Design review of a nanobody against a topoisomerase repeat protein

The site on this topoisomerase C-terminal repeat-containing protein from Trichlorobacter lovleyi posed a mixed chemical problem. Acidic and basic side chains lay among aromatic and aliphatic ones, across strands and loops, so a binder had to accommodate both charges as well as nonpolar surface. All structures and binding outcomes here were computed, not measured.

The target sequence was: MSLKCPCCKEGQIEVREKNFFCENYVPEGGTEECNFILWRSDLEKFGRAKLTEEEAIKLIRGEQIELKGLKSKAGNKFDCRGELAEMVGLDEKKRWQVKFVFETERRVLGE

The starting nanobody was: EVQLVESGGGVVQPGGSLRLSCVASRIDVEDYYIAWYRQTPGNQRDWLATIGRGGKTFYADSVKGRFTVSRDNAKNTVYLQMNSLRPEDTALYYCRDIDDNYWGQGTLVTVSS

Structure prediction before any mutation:
């Protein structure tokens, strides 16, 4: 019943009330340290409820989850699937977040 | 609800030592990941050290060998022992509950000759 870190592939995932993080998580870690933390609130800016433990486990295992009722910046509702990805922020730091996956419609967010 | 209170800051000469304390309420520090950070004016907070479940510790390269994080579960307190202090260690020092993303108020350390 262990859940292995998708970043370092060795650490166990700590399941907490607000987040999921690797036991080896190092804040502001470099290329040699594990930077895995996933906040349950990752999608709240898109009007979506916090990630459940079940959803996070699927994501961490590399599975996609269904995301319904998201809101774009312009306020339009949309649906998609989500997957876990390491993404680069404006501060050039890498962070693990839910990345949206759109099947065949590229014009869904023409806002 | 969760509160973290740092103390132990002060003025010390280069080469000196100082021990900071972070007293927690509403959580048991033995079950949480508690980290120390510091901040100089105009800069972001820099991570220094973490102590987590089972007493596992992690250190930033800049302080490894000079700083030691530890805890006393009976006092619900996390410590940062700082040795061989240098003027560049002058900063406001914070503890942080990583699990809940709470920060203390900070305690000032000044290292001056």
């Amino acid at each position: 019943m262990s859940l292995k870190c998708p970043c370092c592939k060795e650490g166990q995932i700590e399941v907490r009330e607000k987040n999921f993080f690797c036991e080896n998580y190092v804040p502001e870690g470099g290329t040699e340290e594990c930077n895995f933390i996933l906040w349950r609130s990752d999608l709240e800016k898109f009007g979506r409820a916090k990630l459940t433990e079940e959803e996070a486990i699927k994501l961490i295992r590399g599975e996609q989850i269904e995301l319904k009722g998201l809101k774009s910046k312009a306020g339009n509702k949309f649906d998609c699937r989500g997957e876990l990805a390491e993404m680069v922020g404006l501060d050039e730091k890498k962070r693990w977040q839910v990345k949206f996956v759109f099947e065949t419609e590229r014009r869904v967010l023409g806002e | 609800e969760v509160q973290l209170v740092e103390s132990g800051g002060g003025v010390v000469q280069p080469g000196g030592s100082l021990r900071l304390s972070c007293v927690a309420s509403r959580i048991d520090v033995e079950d949480y990941y508690i980290a120390w950070y510091r901040q100089t004016p105009g800069n972001q907070r820099d991570w220094l050290a973490t102590i987590g479940r089972g007493g596992k510790t992690f250190y930033a390269d800049s302080v490894k060998g000079r700083f030691t994080v530890s805890r006393d579960n009976a006092k619900n307190t996390v410590y940062l022992q700082m040795n061989s202090l240098r003027p560049e260690d002058t900063a406001l020092y914070y503890c942080r509950d990583i699990d809940d993303n709470y920060w203390g108020q900070g305690t000032l350390v000044t290292v001056s000759s």

Numbering runs sequentially along each chain, not by an antibody scheme. Every edit was to the binder, and each mutant was made from and compared with the working design, the best one up to that point.

Binding with R53→K and K56→R together was predicted to worsen. In CDR2, R53 had formed a salt bridge with target E14, while K56 had bridged to target E23 and hydrogen-bonded to target N24. The mutant could not be placed reliably despite keeping both charges, so side-chain shape may have mattered at one or both positions.

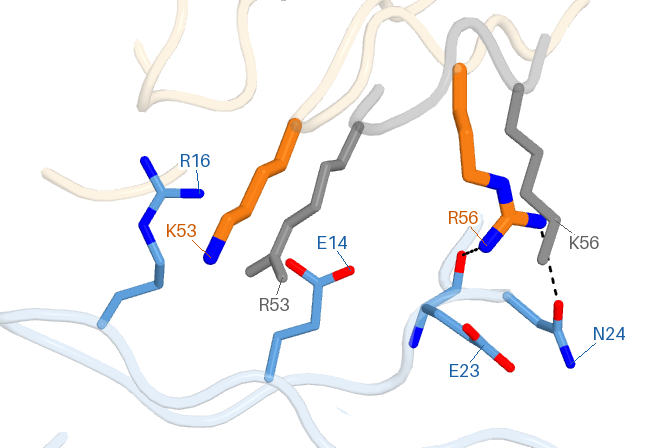
R53→K and K56→R near E14, R16, E23 and N24, with old side chains gray, new ones orange and target residues blue. Throughout, dashed lines are the polar contacts of just the one model drawn; the text goes by what most predictions agree on, which may be fewer bonds.

The CDR3 edit D99→E seemed to hurt predicted binding. The aspartate had rested against the target's R16 and F21, with a salt bridge to R16 and a backbone hydrogen bond to N19. Glutamate kept the charge and added a methylene, but in this background the model found no dependable binding arrangement.

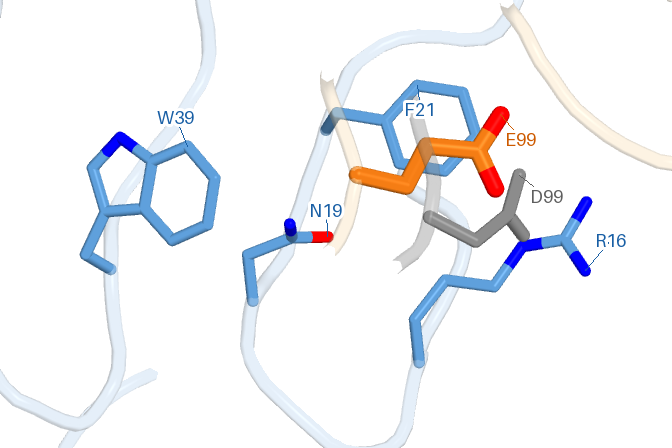
D99→E with target R16, N19, F21 and W39.

When the binder carried N101→L, its predicted affinity fell. This CDR3 asparagine had lain against target W39. Leucine might have been expected to suit a tryptophan, but the mutant's placement was uncertain, leaving no contacts to explain the loss.

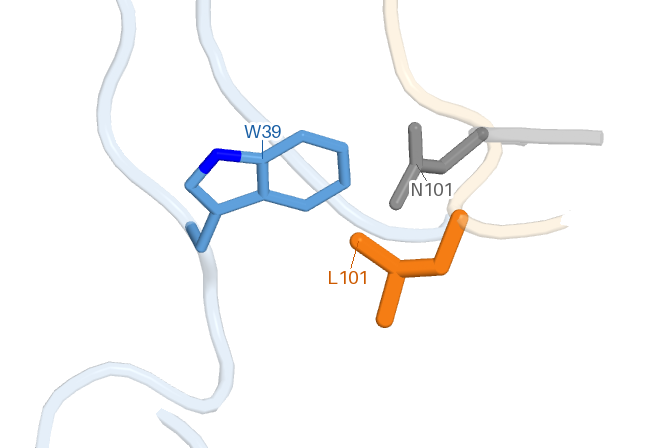
N101→L beside target W39, overlaid on the earlier design's pose.

Computed binding with Y33→F and F58→V worsened. Y33 in CDR1 had nestled against the target's E14, F21 and E23 and hydrogen-bonded to E14, and F58 in CDR2 had touched target N24. The mutant lost a hydroxyl at one position and bulk at the other, and no trustworthy complex emerged to separate the effects.

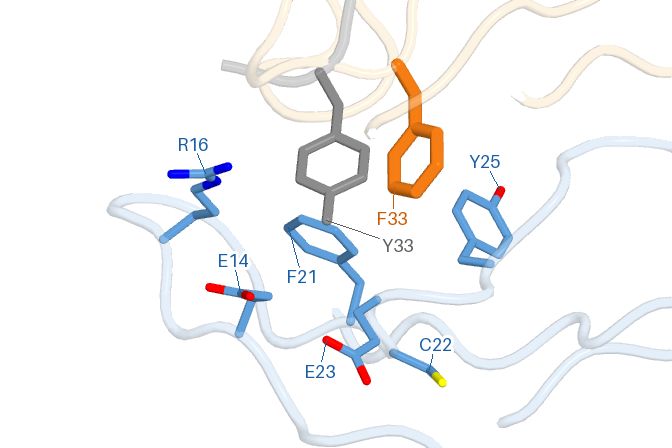
Y33→F among target E14, R16, F21, C22, E23 and Y25.

The edit E30→S seemed not to matter for predicted binding. Neither side chain at this CDR1 position kept up a contact with the target. The salt bridge from binder K56 to target E23 disappeared without evident cost, and the starting sequence remained the working design.

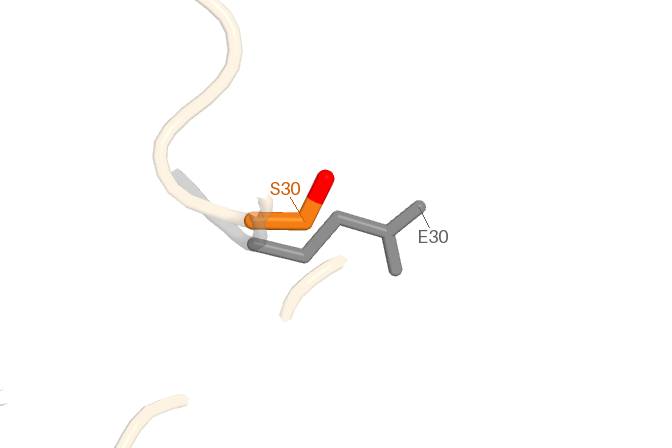
E30→S, with no target residue close enough to draw.

With F58→L and R96→N, the binder's predicted affinity rose sharply. Leucine met target N24 as phenylalanine had, and position 96 in CDR3 only grazed target P27 before and after. The gains came in the framework. Binder Y37 hydrogen-bonded to the backbone of target P27, binder R45 formed a salt bridge with target E28, and binder W47 traded target P27 for target E33. This mutant became the working design.

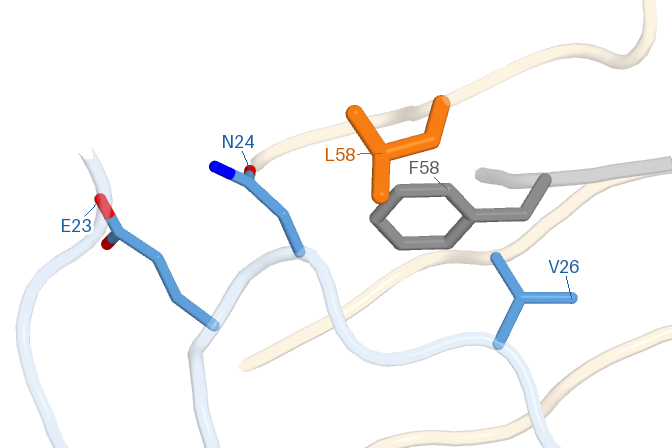
F58→L beside target E23, N24 and V26.

Binding with K56→Q was predicted to worsen. Lysine had been lying against target E23, salt-bridging to it and hydrogen-bonding to target N24, whereas neutral glutamine only brushed E23. The three new framework contacts also vanished, so lysine may have helped hold that whole target loop in place.

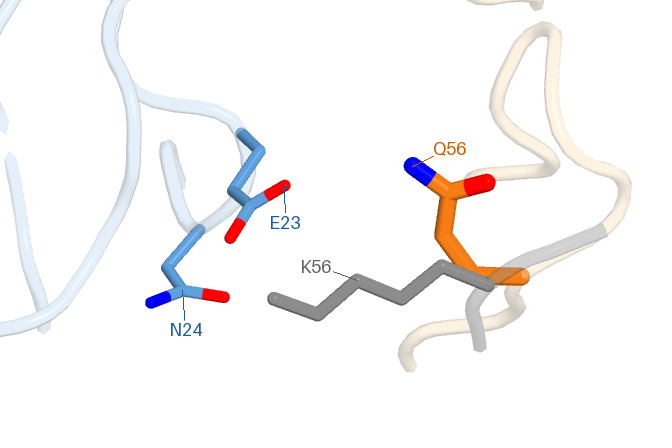
K56→Q beside target E23 and N24.

The reversion L58→F appeared to hurt modelled binding badly. The ring reached target V26 as well as N24, but the three framework contacts were lost and binder W47 returned to target P27. Since N96 was still present, the earlier gain evidently needed the leucine, perhaps because it let the loop settle against the framework.

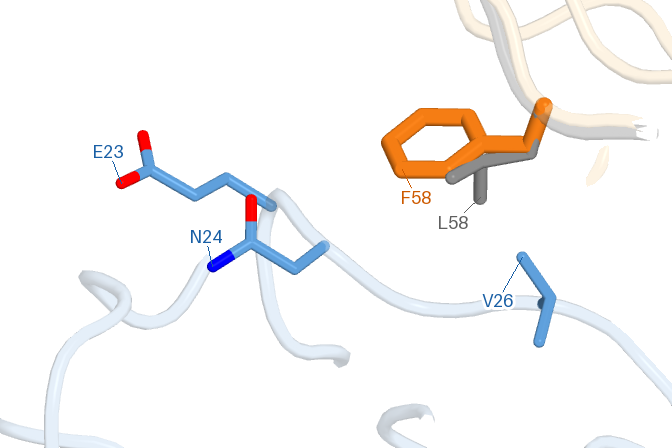
L58→F near target E23, N24 and V26, with the old binder overlaid on the new pose.

When the binder carried Y33→W and D99→L, its expected affinity fell steeply. The edits replaced the tyrosine that hydrogen-bonded to target E14 with a larger ring and removed the acid paired with target R16. Either could have been responsible, and the mutant had no credible docked position.

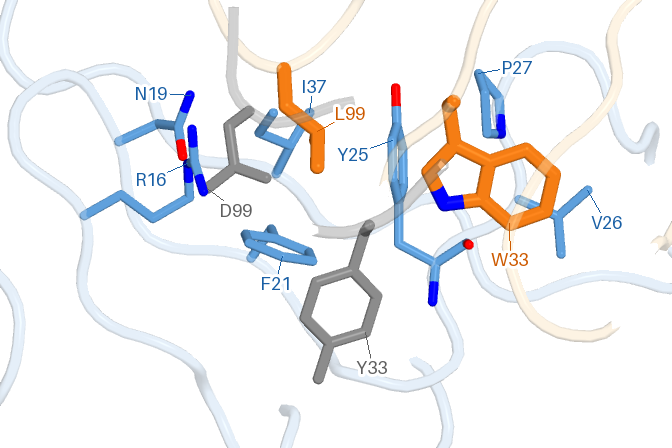
Y33→W and D99→L with target R16, N19, F21, Y25, V26, P27 and I37.

Binding with D99→E, now alongside L58 and N96, was predicted to improve. Glutamate kept the salt bridge to target R16, the backbone hydrogen bond to target N19 and the contact with target F21. It also lay along R16, as aspartate no longer did in this background. The same edit had hurt the starting sequence, so the extra reach seemed useful only with the interface rearranged. It entered the working design.

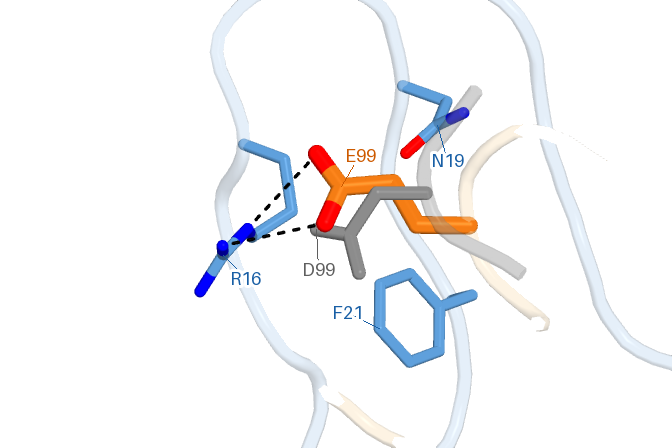
D99→E with target R16, N19 and F21.

The CDR1 pair D31→E and Y32→L seemed to damage predicted binding severely. D31 had made a backbone hydrogen bond to target R16, which Y32 had lightly touched, and neither replacement held a contact. The binder shifted, losing the framework contacts with the backbone of target P27 and with target E33. Hydrogen bonds gained from binder I98 to target R16 and binder K56 to target N24 apparently did not compensate.

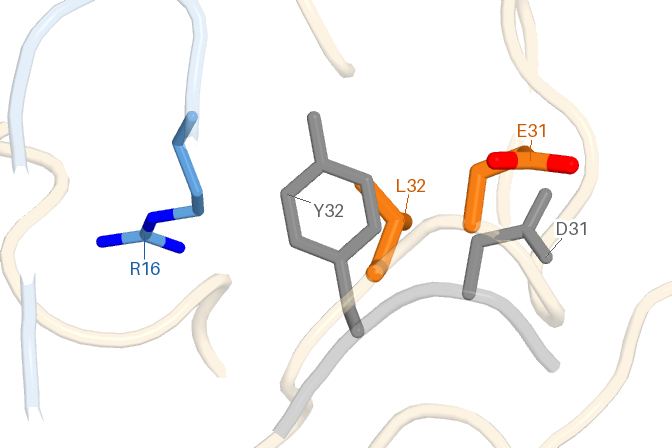
D31→E and Y32→L beside target R16.

With N101→D, the binder's computed affinity held about steady. Position 101 had by then lost its contact with target W39, and aspartate found no lasting partner either. The working design was unchanged.

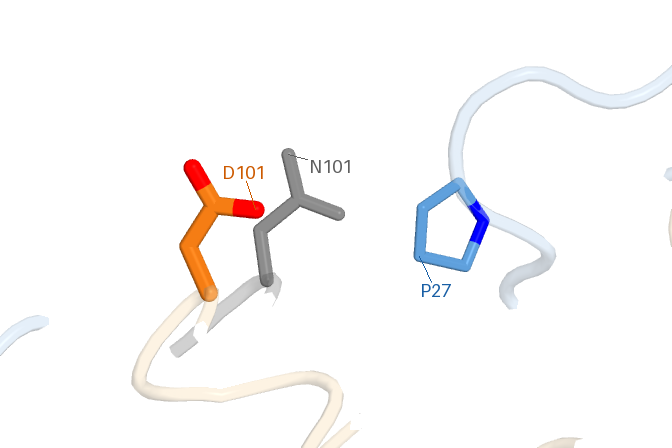
N101→D near target P27.

Binding with Y33→N was predicted to worsen greatly. Asparagine could still form hydrogen bonds, but it was probably too short to replace a ring spanning the target's E14, F21 and E23. No reliable complex was found, and this time the loss belonged to position 33 alone.

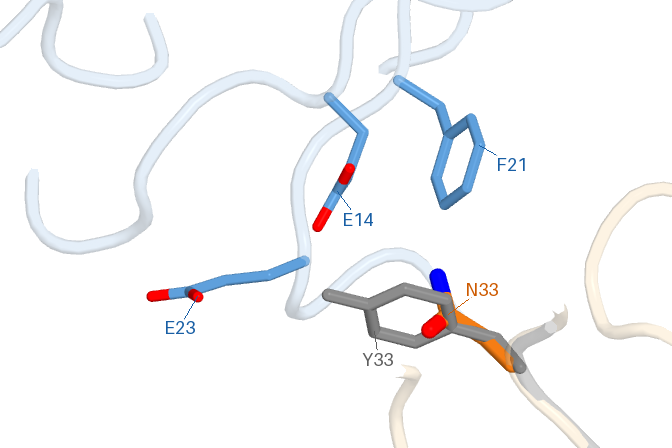
Y33→N near target E14, F21 and E23, overlaid on the earlier design's pose.

Together, T57→I and N101→D seemed to help predicted binding. Neither position engaged the target consistently, before or after, but binder R53 now pressed against target E14 and binder K56 regained its hydrogen bond to target N24. As N101→D alone had been neutral, isoleucine probably contributed, perhaps by adjusting CDR2, though it was never tested separately. Both edits joined the working design.

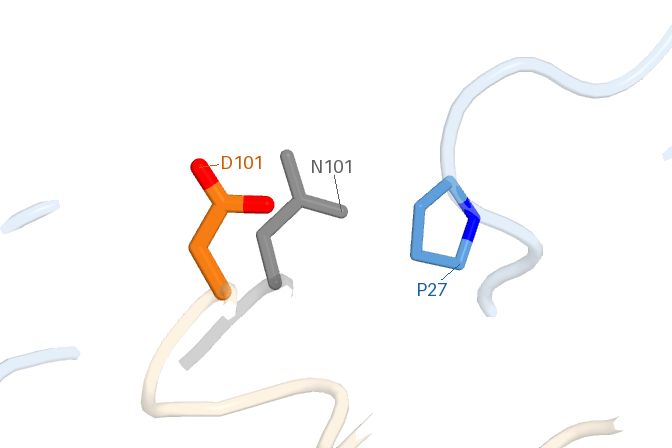
N101→D, from the double mutant, near target P27.

When the binder carried K56→Y and I98→W, its predicted affinity dropped sharply. Tyrosine gave up the lysine's salt bridge to target E23, and tryptophan added bulk where the CDR3 isoleucine had fitted against target Y25 and P27. The model could not settle on a placement, and neither edit could be singled out.

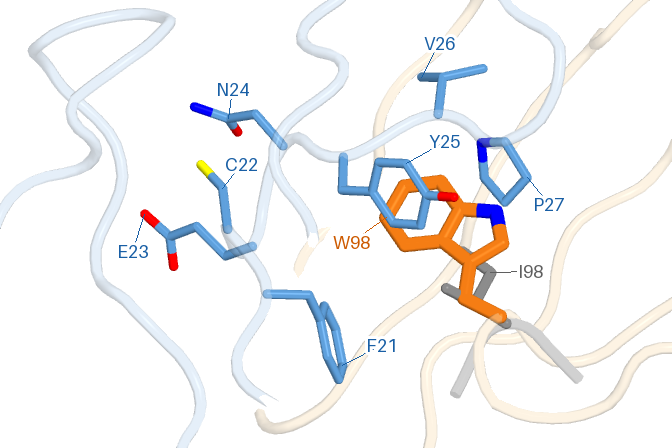
I98→W near target residues F21 to P27, overlaid on the earlier design's pose.

Modelled binding with L58→K and E99→P worsened greatly. Lysine only skimmed the target's N24 and V26. Proline touched the target's N19, F21, Y25 and I37, but had neither the charge to pair with R16 nor a backbone NH, and the hydrogen bond to N19 was gone. The three framework contacts were lost too.

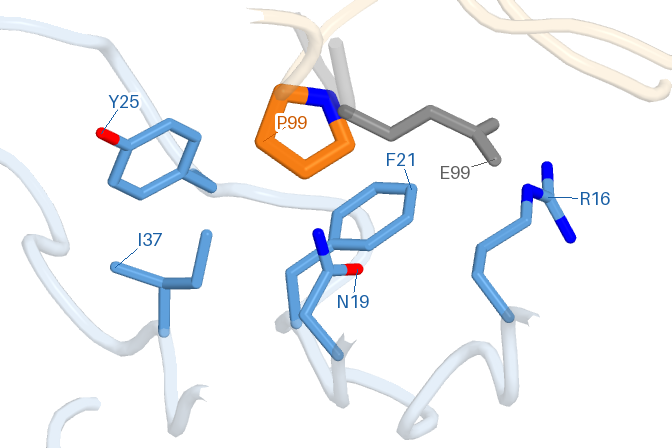
E99→P among target R16, N19, F21, Y25 and I37.

Repeated on this working design, L58→F again seemed very harmful to predicted binding. Phenylalanine added target V26 to its contact with N24, the binder moved, and the same three framework contacts disappeared. More local contact had twice come at the expense of the wider interface.

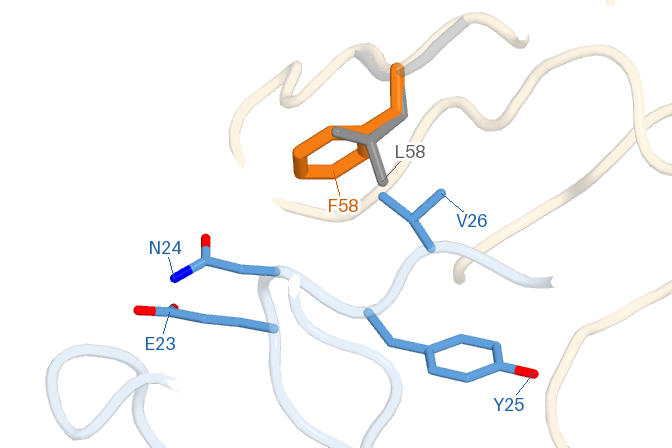
L58→F near target E23, N24, Y25 and V26, with the old binder overlaid on the new pose.

With E99→N, the binder's expected affinity fell steeply. Asparagine still touched target R16 and F21 and kept the backbone hydrogen bond to target N19, but it could not form the salt bridge, which suggested that the charge mattered. In CDR2, R53 also lost its close fit against target E14, and K56 its salt bridge to target E23.

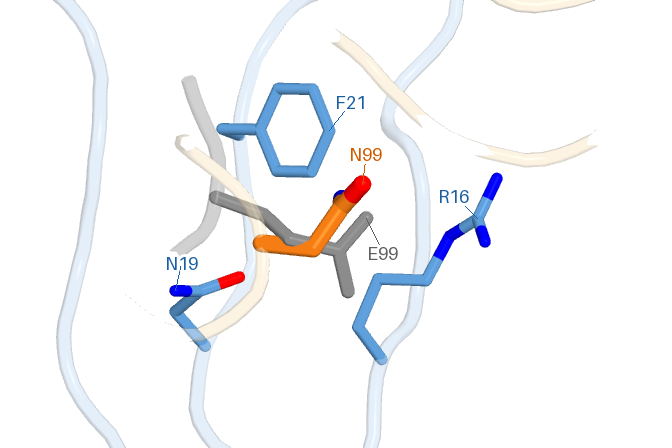
E99→N with target R16, N19 and F21.

The best design overall carried T57→I, F58→L, R96→N, D99→E and N101→D. It was predicted to bind far better than the start, with a confidently modelled interface.

Its sequence was: EVQLVESGGGVVQPGGSLRLSCVASRIDVEDYYIAWYRQTPGNQRDWLATIGRGGKILYADSVKGRFTVSRDNAKNTVYLQMNSLRPEDTALYYCNDIEDDYWGQGTLVTVSS

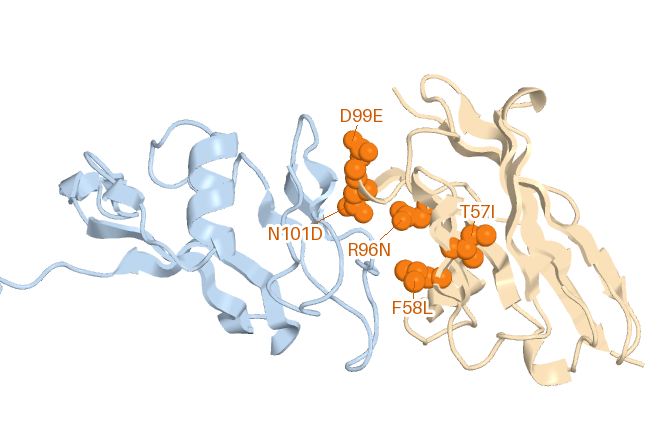
The final complex, with the target pale blue, the binder pale orange and side chains that differ from the start as orange spheres.

For this target, the predictions favored a binder with tyrosine at 33 to cover target F21 and hydrogen-bond to E14, lysine at 56 to meet target E23 and N24, and an acid at 99 to pair with target R16. Glutamate was the better acid once L58 and N96 were present. Leucine at 58 went with a framework that gripped the target loop, through binder Y37 at P27, R45 at E28 and W47 at V26 and E33. The best design also had binder R53 paired with target E14, D100 with target K18, D31 hydrogen-bonded to target R16, and I98 against target Y25 and P27, although none of these was tested alone.

The predictions argued against phenylalanine at binder position 58, a small polar residue at 33, and neutral side chains at 56 or 99. Every mutant that replaced Y33 or K56 fared worse, while the acids at 30 and 101 seemed to matter little by themselves. Above all, the models favored keeping the framework contacts over adding bulk for one more local contact.